# Mutations in a minibinder designed against an Oscillatoriales hydrogenase maturation protease

Target, hydrogenase maturation protease from Oscillatoriales: MILVIGYGNDLRSDDAVGRRVAEVVSQWDLPDVTSISVHQLTPELSETLSGVEIAIFVDASTNGLEEVTVNPITPLESGFSLTHGCDPRSLLTLAQILYGNCPQAWLVQIPVSDLSIGESLSAIAQTGITQALAEIRRLIPENTAENLSVL

Starting binder: RKLNEEDYKEIVRKAGRLFFAFFGLEEFDGYGDEIEDSLLKFFKNGEDMEEFVKEIARENGYDPDSPAFRRVLRKLLPKIKEDFEELKKEYEEQ

Folding the sequences together gives this model.
Amino acid sequence: MILVIGYGNDLRSDDAVGRRVAEVVSQWDLPDVTSISVHQLTPELSETLSGVEIAIFVDASTNGLEEVTVNPITPLESGFSLTHGCDPRSLLTLAQILYGNCPQAWLVQIPVSDLSIGESLSAIAQTGITQALAEIRRLIPENTAENLSVL
Amino acid sequence: RKLNEEDYKEIVRKAGRLFFAFFGLEEFDGYGDEIEDSLLKFFKNGEDMEEFVKEIARENGYDPDSPAFRRVLRKLLPKIKEDFEELKKEYEEQ
Repeated sequence: MILVIGYGNDLRSDDAVGRRVAEVVSQWDLPDVTSISVHQLTPELSETLSGVEIAIFVDASTNGLEEVTVNPITPLESGFSLTHGCDPRSLLTLAQILYGNCPQAWLVQIPVSDLSIGESLSAIAQTGITQALAEIRRLIPENTAENLSVL
Repeated sequence: RKLNEEDYKEIVRKAGRLFFAFFGLEEFDGYGDEIEDSLLKFFKNGEDMEEFVKEIARENGYDPDSPAFRRVLRKLLPKIKEDFEELKKEYEEQ
């Protein structure tokens, strides 16, 4: 079971890119893949995360990179300060501590340039969506049941 | 040893980290002292934090009345209390 979570404010232009990616992934109709598009991450997602093997978070990034990045993420270590709002590492931490299970997790970050009020996506954001979809497809096993039967 | 007020504040801050993670809050951001006081009352007296938690959840855009939110909260509060009791023992044995 694989969970894709795209999140962001779709009234803030490029901040919607993660949601757009999740909506496209949902249309792939892949077995064992659930893809959700949400405005923000919420604490109750920790329960959902504790029940999946792989989680892929998709978000907008203003970190100055020009290409999509894909990085593994893990629960927060003891003593780390948390940011405002619920974020992927906080959710993984809650899943591990409250339920004893944490999925293998990836953060896909899409470079964006326009967070003004609006519903239009910049050209950079649109290119990033295409790149993110390719990366997510690579993270999803082509046929996990077939591979296990050969071994 | 006997624990003083600073010991209890330190214990509450450590045990309360999951509460801050639950709401995506930093320990000292706007709610720090109020949350610490409410957690201390919960640990010492068993006072119900329900209305306080609902207020914070709504201010952060969460739905405290959803069954899923309530299920996670029911896991969170006992865990925090367990952590508080473990830390209290450690401090008393110093």

All structures and all changes in binding described here came from computation, not from experiment.

(1) The mutation K75S, in binder helix 4, ranked far lower than the starting design. Lys75 had packed against the target's Leu98 and Tyr99, whereas the serine variant could not be placed on the target with confidence. The long hydrocarbon stem of lysine can cover nonpolar side chains, and serine was probably too short and polar to do so. The starting design remained the current lead.

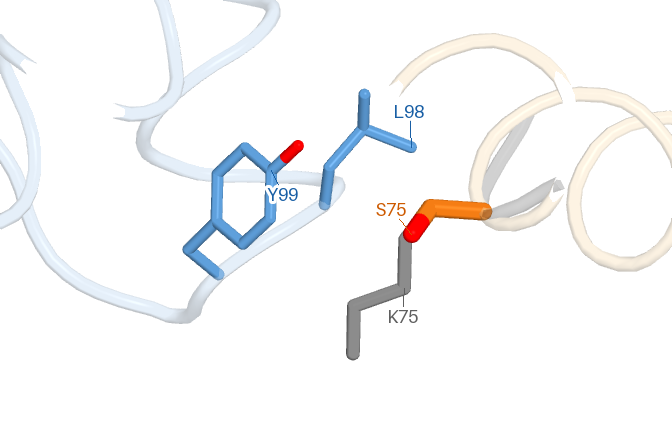
K75S beside target Leu98 and Tyr99, with the old side chain in gray, the new one in orange and target residues in blue. Each close-up shows one of several predicted models, with close polar atoms joined by dashes; some don't hold up in repeat predictions, and the text doesn't count them.

(2) F69N and R71H together were greatly inferior by the score and were discarded. In helix 4, Phe69 had rested against target Glu44, and Arg71 had formed a salt bridge with target Glu47. No reliable binding mode was predicted for the variant. Asparagine lacks the broad face of an aromatic ring, and histidine is shorter than arginine and mostly uncharged, so either mutation could have been responsible.

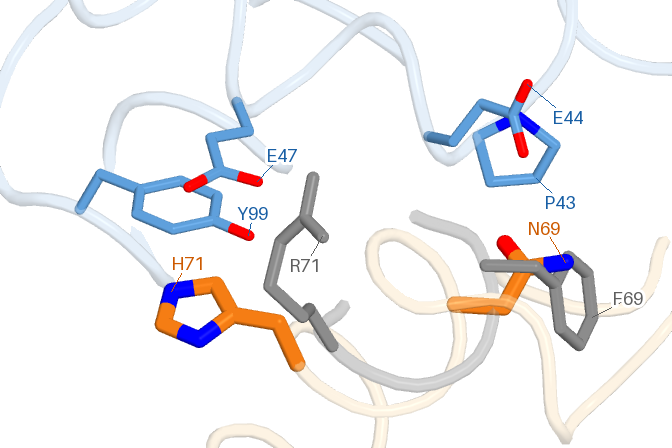
R71H and F69N with target Pro43, Glu44, Glu47 and Tyr99.

(3) Pairing F69N with K75I gave a variant that ranked far below the current lead, which was kept. Its position on the target was uncertain, leaving no dependable counterpart to the contacts of Phe69 with target Glu44 or of Lys75 with target Leu98 and Tyr99. Isoleucine is nonpolar but lacks the reach and charge of lysine. Its effect could not be separated from that of losing the ring at position 69.

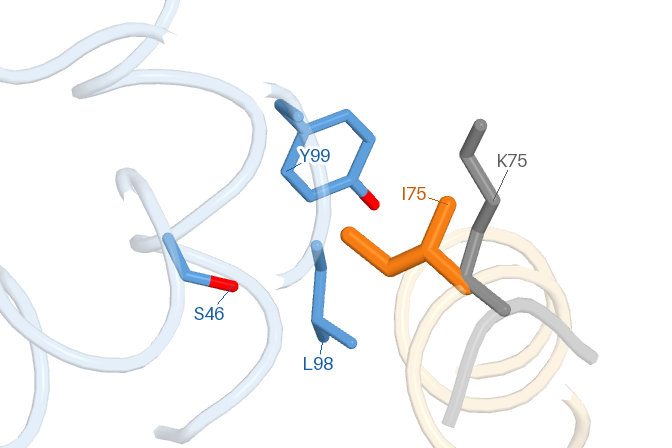
K75I, with the variant overlaid on the earlier design's pose, near target Ser46, Leu98 and Tyr99.

(4) R17S, in helix 1, was superior by the score and became the current lead. Arg17 had only grazed the target loop at Ser78, Gly79 and Leu82, and Ser17 made no lasting contact. The gains appeared nearby, where binder Leu18 reached target Thr93 and binder Phe22 reached target Cys86 and Ser90. Removing a bulky, charged side chain that contributed little may have let helix 1 settle more closely against the target.

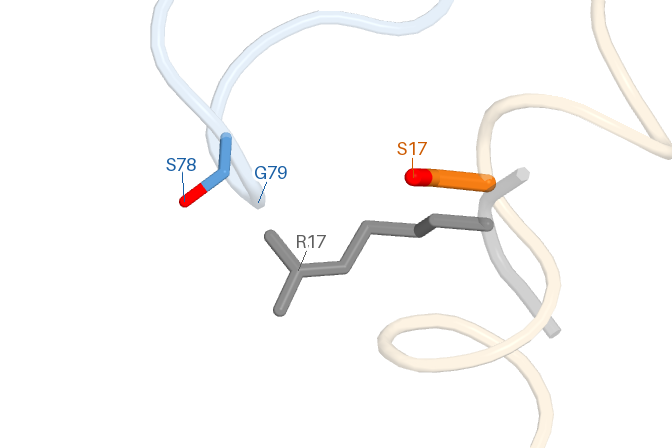
R17S near target Ser78 and Gly79.

(5) The two loop mutations E27P and Y62F ranked lower than the current lead and were not retained. Neither Glu27 nor Pro27 touched the target consistently, and Phe62 packed against target Thr42 and Pro43 as Tyr62 had. However, binder Leu18 and Phe22 lost their newly acquired contacts with target Thr93, Cys86 and Ser90. Proline restricts the backbone and might have disturbed the loop following helix 1, although this variant did not isolate its effect.

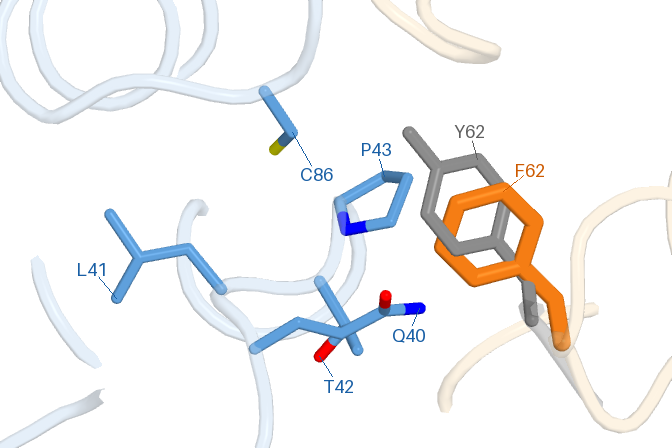
Y62F with target Gln40, Leu41, Thr42, Pro43 and Cys86.

(6) With S17G and A21I, both in helix 1, the design ranked higher, and both mutations were carried forward. Ala21 had made only marginal contact with target Gly85, Cys86 and Ser90, while Ile21 packed against target Leu76, Ser90 and Leu94. Gly17 lightly brushed target Phe80. Binder Gly24 formed a backbone-to-backbone hydrogen bond with target Gly85, as it had in the starting design, though the contacts of Leu18 and Phe22 with target Thr93, Cys86 and Ser90 were lost. A larger aliphatic side chain filling space beside two target leucines was a plausible explanation, but glycine may have helped by leaving room.

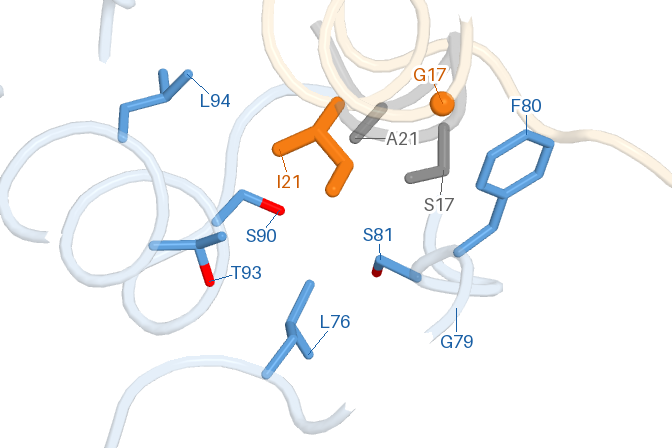
A21I and S17G with target Leu76, Gly79, Phe80, Ser81, Ser90, Thr93 and Leu94.

(7) V72W, in helix 4, proved inferior by the score, and valine was kept. Val72 had packed against target Glu44, and the tryptophan extended to Pro43 and Leu94 as well. Binder Leu18 also gained target Phe80, and binder Phe22 gained Cys86 and Ser90. Against this, binder Ile21 came away from target Ser90 and Leu94, and the hydrogen bond between binder Gly24 and target Gly85 disappeared. The large indole ring seemed to make its own contacts at the expense of the fit of helix 1.

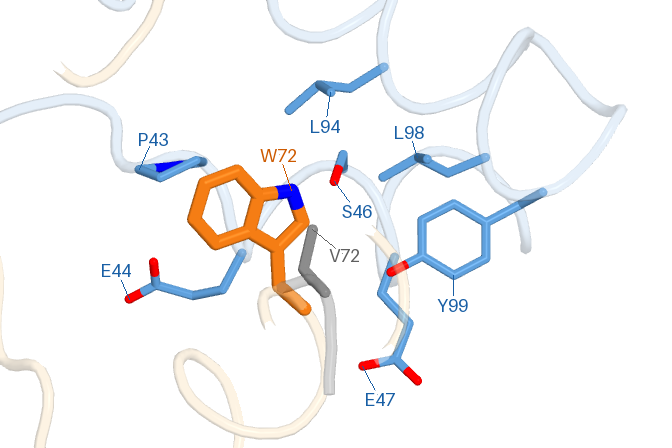
V72W among target Pro43, Glu44, Ser46, Glu47, Leu94, Leu98 and Tyr99.

(8) E26S and F28V, in the loop after helix 1, left the ranking essentially unchanged and were not adopted. Glu26 had packed against target His84 and hydrogen-bonded to its backbone, whereas Ser26 only skimmed Ser81, Thr83 and His84. Phe28 had made no stable contact, and Val28 came just within reach of target His84. The glutamate's hydrogen bond therefore appeared dispensable, perhaps because water can readily replace polar contacts between loops.

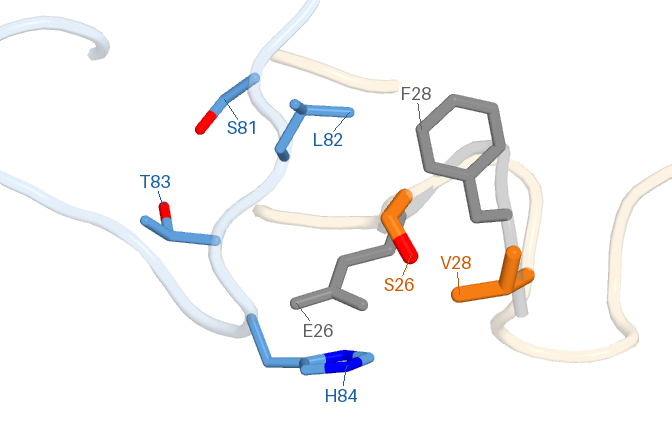
E26S and F28V near target Ser81, Leu82, Thr83 and His84.

(9) The triple variant G32E, F52L and N60Q was superior by the score and replaced the current lead. Position 32 in helix 2 and position 52 in helix 3 had no persistent target contact before or after mutation. In helix 3, Asn60 had lightly touched target Gln40, and the longer Gln60 also grazed Gly85. Binder Arg71 gained packing against target Glu47, while binder Phe69 lost its contact with Glu44. These small shifts did not clearly explain the gain. Glutamate favors a helix more than glycine does and may have steadied the binder, but no single mutation could be credited.

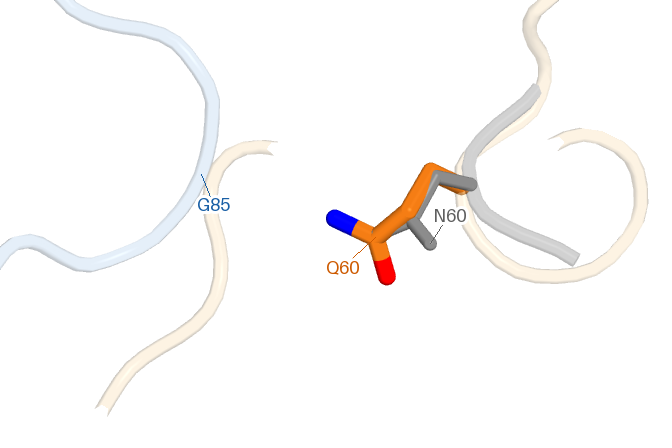
N60Q near target Gly85.

(10) Combining E26S, V72T and E93A gave about the same rank as the current lead, which stayed in place. Ser26 gave up the packing of Glu26 against target Thr83 and His84, along with its hydrogen bond to His84. Thr72, similar in shape to valine, kept the contact with target Glu44 and added both packing and a hydrogen bond with Tyr99. Position 93, near the end of helix 4, stayed clear of the target. Binder Phe69 regained target Glu44, and binder Arg71 lost its packing against Glu47. These changes may have offset one another, or each may have mattered little.

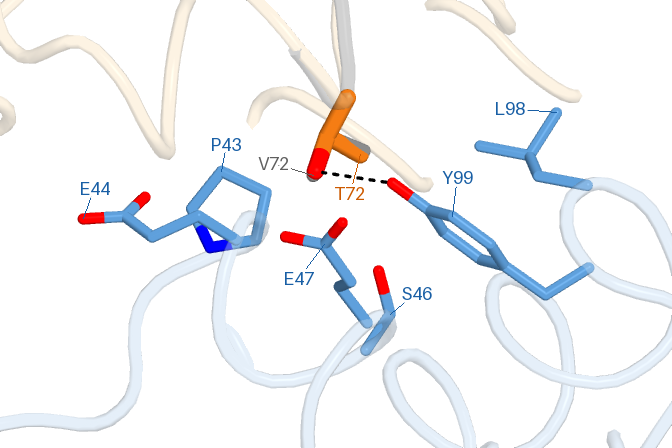
V72T with target Pro43, Glu44, Ser46, Glu47, Leu98 and Tyr99.

(11) E26K was neither superior nor inferior by the score and was set aside. Like Glu26, the lysine packed against target Thr83 and His84. It also reached target Leu82 and hydrogen-bonded to that residue's backbone in place of the bond to His84. Tolerance of a charge reversal, together with the serine results, suggested that this target loop had little preference among the polar side chains tried.

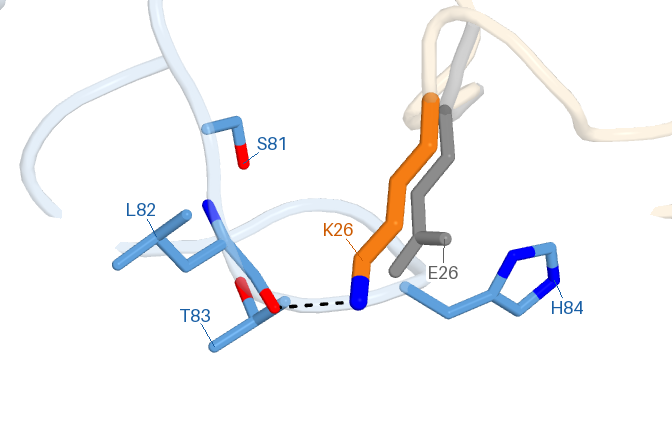
E26K beside target Ser81, Leu82, Thr83 and His84.

(12) V72T with I80L, both in helix 4, ranked level with the current lead and was not carried forward. Thr72 again added packing and a hydrogen bond with target Tyr99 while staying against Glu44, and binder Phe69 again picked up Glu44. Neither isoleucine nor leucine at position 80 engaged the target. The new hydrogen bond may only have repaid the cost of withdrawing a hydroxyl group from water.

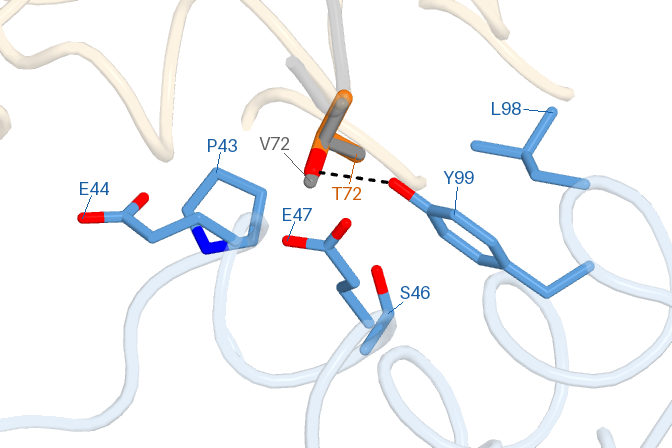
V72T with target Pro43, Glu44, Ser46, Glu47, Leu98 and Tyr99.

(13) A variant carrying G24D and F69Q ranked much lower and was rejected. Asp24 lost the backbone hydrogen bond of Gly24 with target Gly85 and made no regular contact in its place, while Gln69 still packed against target Pro43 as Phe69 had. The binder shifted on the target. Its Leu18 moved from target Ile97 to Thr93, its Ile21 exchanged Leu76 and Gly79 for Cys86, and its Val72 reached Pro43. Glycine permits close backbone approaches and turn geometries that aspartate may not have matched. However, all three variants with a polar amide at position 69 had ranked far lower, so loss of the ring may also have contributed.

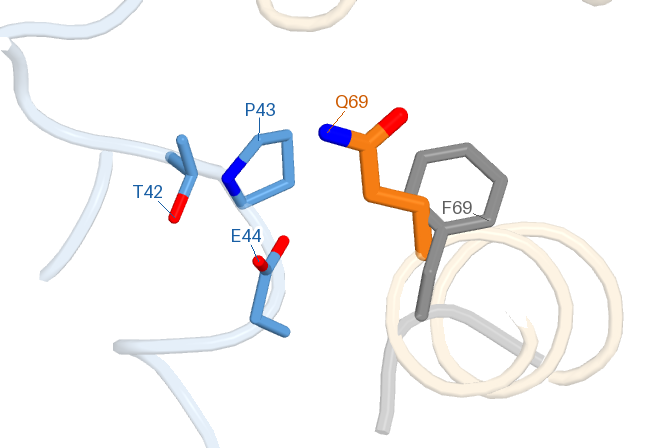
F69Q near target Thr42, Pro43 and Glu44.

(14) G17W and L18F, adjacent in helix 1, were inferior by the score, and the current lead was retained. Gly17 had only brushed target Gly79 and Phe80, whereas Trp17 packed against Leu76 and Leu82. Leu18 had lain against target Leu94 and Ile97, and Phe18 kept Ile97 but exchanged Leu94 for Thr93. Binder Ile21 lost target Gly79, and binder Lys79 lost target Ile97. The two rings may have crowded this part of the interface. That would agree with the earlier benefit of shortening Arg17, although the role of Phe18 was not resolved.

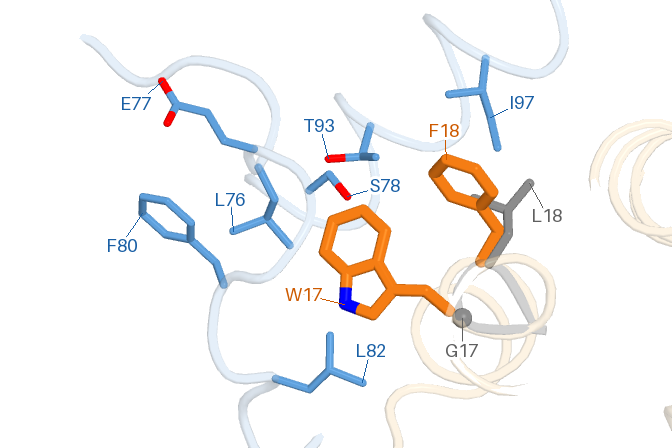
G17W and L18F with target Leu76, Glu77, Ser78, Phe80, Leu82, Thr93 and Ile97.

(15) E36I, in helix 2, made no appreciable difference to the ranking and was not kept. Neither side chain had a sustained contact with the target. Exchanging a charged group for a nonpolar one at this distance from the interface presumably offered the target nothing new to pack against.

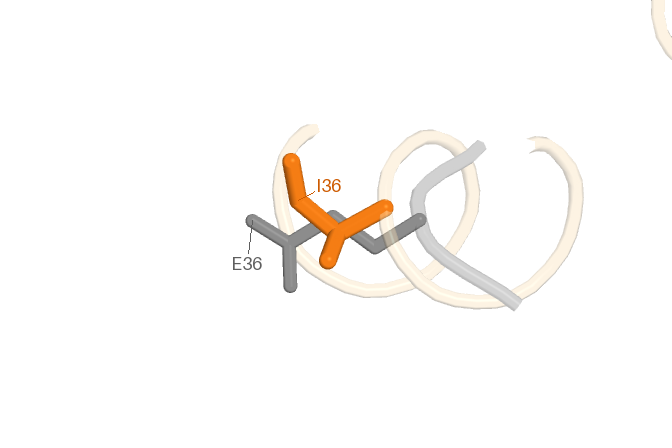
E36I, with no target residue near enough to be shown.

(16) K44F and Y62F together were comparable to the current lead by the score, and neither was taken up. Binder position 44, in helix 2, remained out of contact with the target. Phe62 preserved the packing of Tyr62 against target Thr42 and Pro43, while binder Ile21 lost its contact with target Leu76. The ring at position 62 thus seemed sufficient without its hydroxyl. This made E27P the likelier cause of the decline in variant 5, though that variant was built on an earlier design.

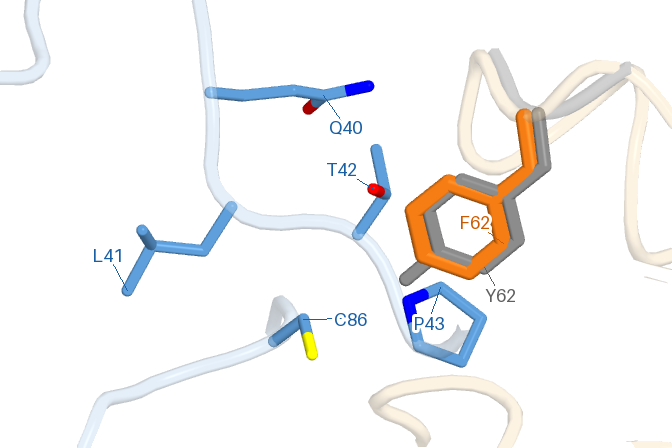
Y62F with target Gln40, Leu41, Thr42, Pro43 and Cys86.

(17) Y62F combined with V72T ranked about equal to the current lead and did not displace it. Phe62 stayed against target Thr42 and Pro43, and Thr72 once more added packing and a hydrogen bond with target Tyr99 to its contact with Glu44. Binder Phe69 gained target Glu44, and binder Arg71 lost its packing against Glu47. Both mutations largely preserved side-chain shape, which appeared to matter more at these positions than the presence of a hydroxyl.

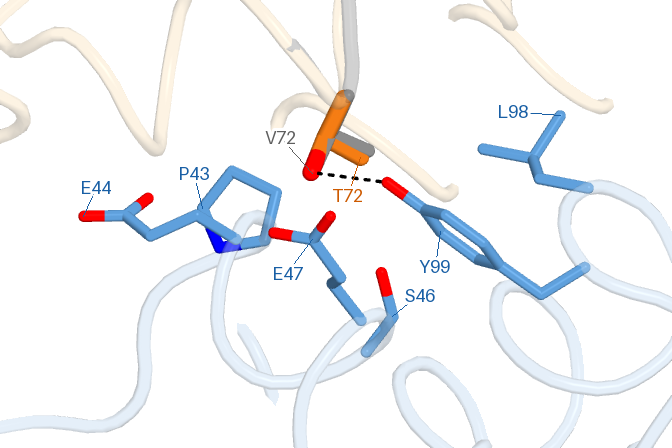
V72T with target Pro43, Glu44, Ser46, Glu47, Leu98 and Tyr99.

The best design overall was variant 9, which differed from the starting binder by R17G, A21I, G32E, F52L and N60Q. It ranked far higher than the start, and its interface was predicted with confidence.

Final binder: RKLNEEDYKEIVRKAGGLFFIFFGLEEFDGYEDEIEDSLLKFFKNGEDMEELVKEIAREQGYDPDSPAFRRVLRKLLPKIKEDFEELKKEYEEQ

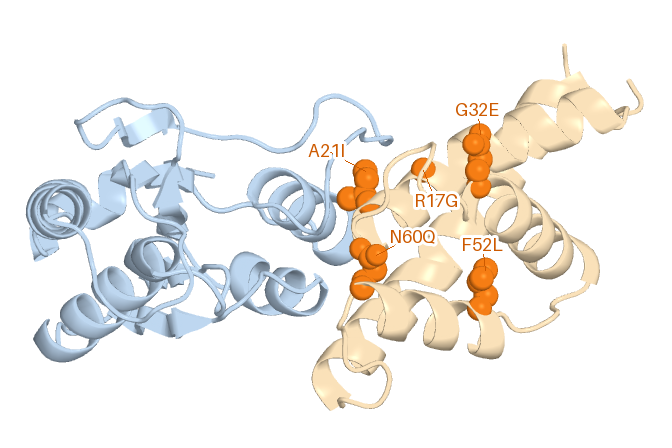
The final complex, with the target in pale blue, the binder in pale orange and the side chains that differ from the start as orange spheres.

The predictions favored a binder that covered the target's nonpolar Leu94, Ile97 and Leu98 with closely fitting side chains. In helix 1, these were Leu18 against target Leu94 and Ile97, Phe22 against Pro43 and Leu94, and Ile21 against Leu76, Gly79, Phe80, Ser90 and Leu94, with a small residue at binder position 17. Helix 4 supplied Leu76 and the long stems of Lys75 and Lys79 around target Ile97, Leu98 and Tyr99. Of these, Lys75 had the most direct support, since serine alone was enough to cause a large drop.

Along the target's stretch from Gln40 to Glu47, the favored designs had aromatic rings at binder positions 62 and 69, compact residues at positions 68 and 72 beside Glu44, and Arg71 paired with Glu47. Backbone hydrogen bonds linked binder Gly24 to target Gly85 and binder Gly61 to target Gln40. Binder position 26 tolerated serine or lysine, position 62 phenylalanine and position 72 threonine, all without a predicted gain in binding.

The predictions argued directly against serine at binder position 75 and tryptophan at position 72. They also disfavored variants with a polar amide at position 69, histidine at 71, isoleucine at 75, aspartate at 24, proline at 27 or large rings at 17 and 18, although each of these was tested only in combination. Added contacts were not favored when they came at the cost of the existing fit.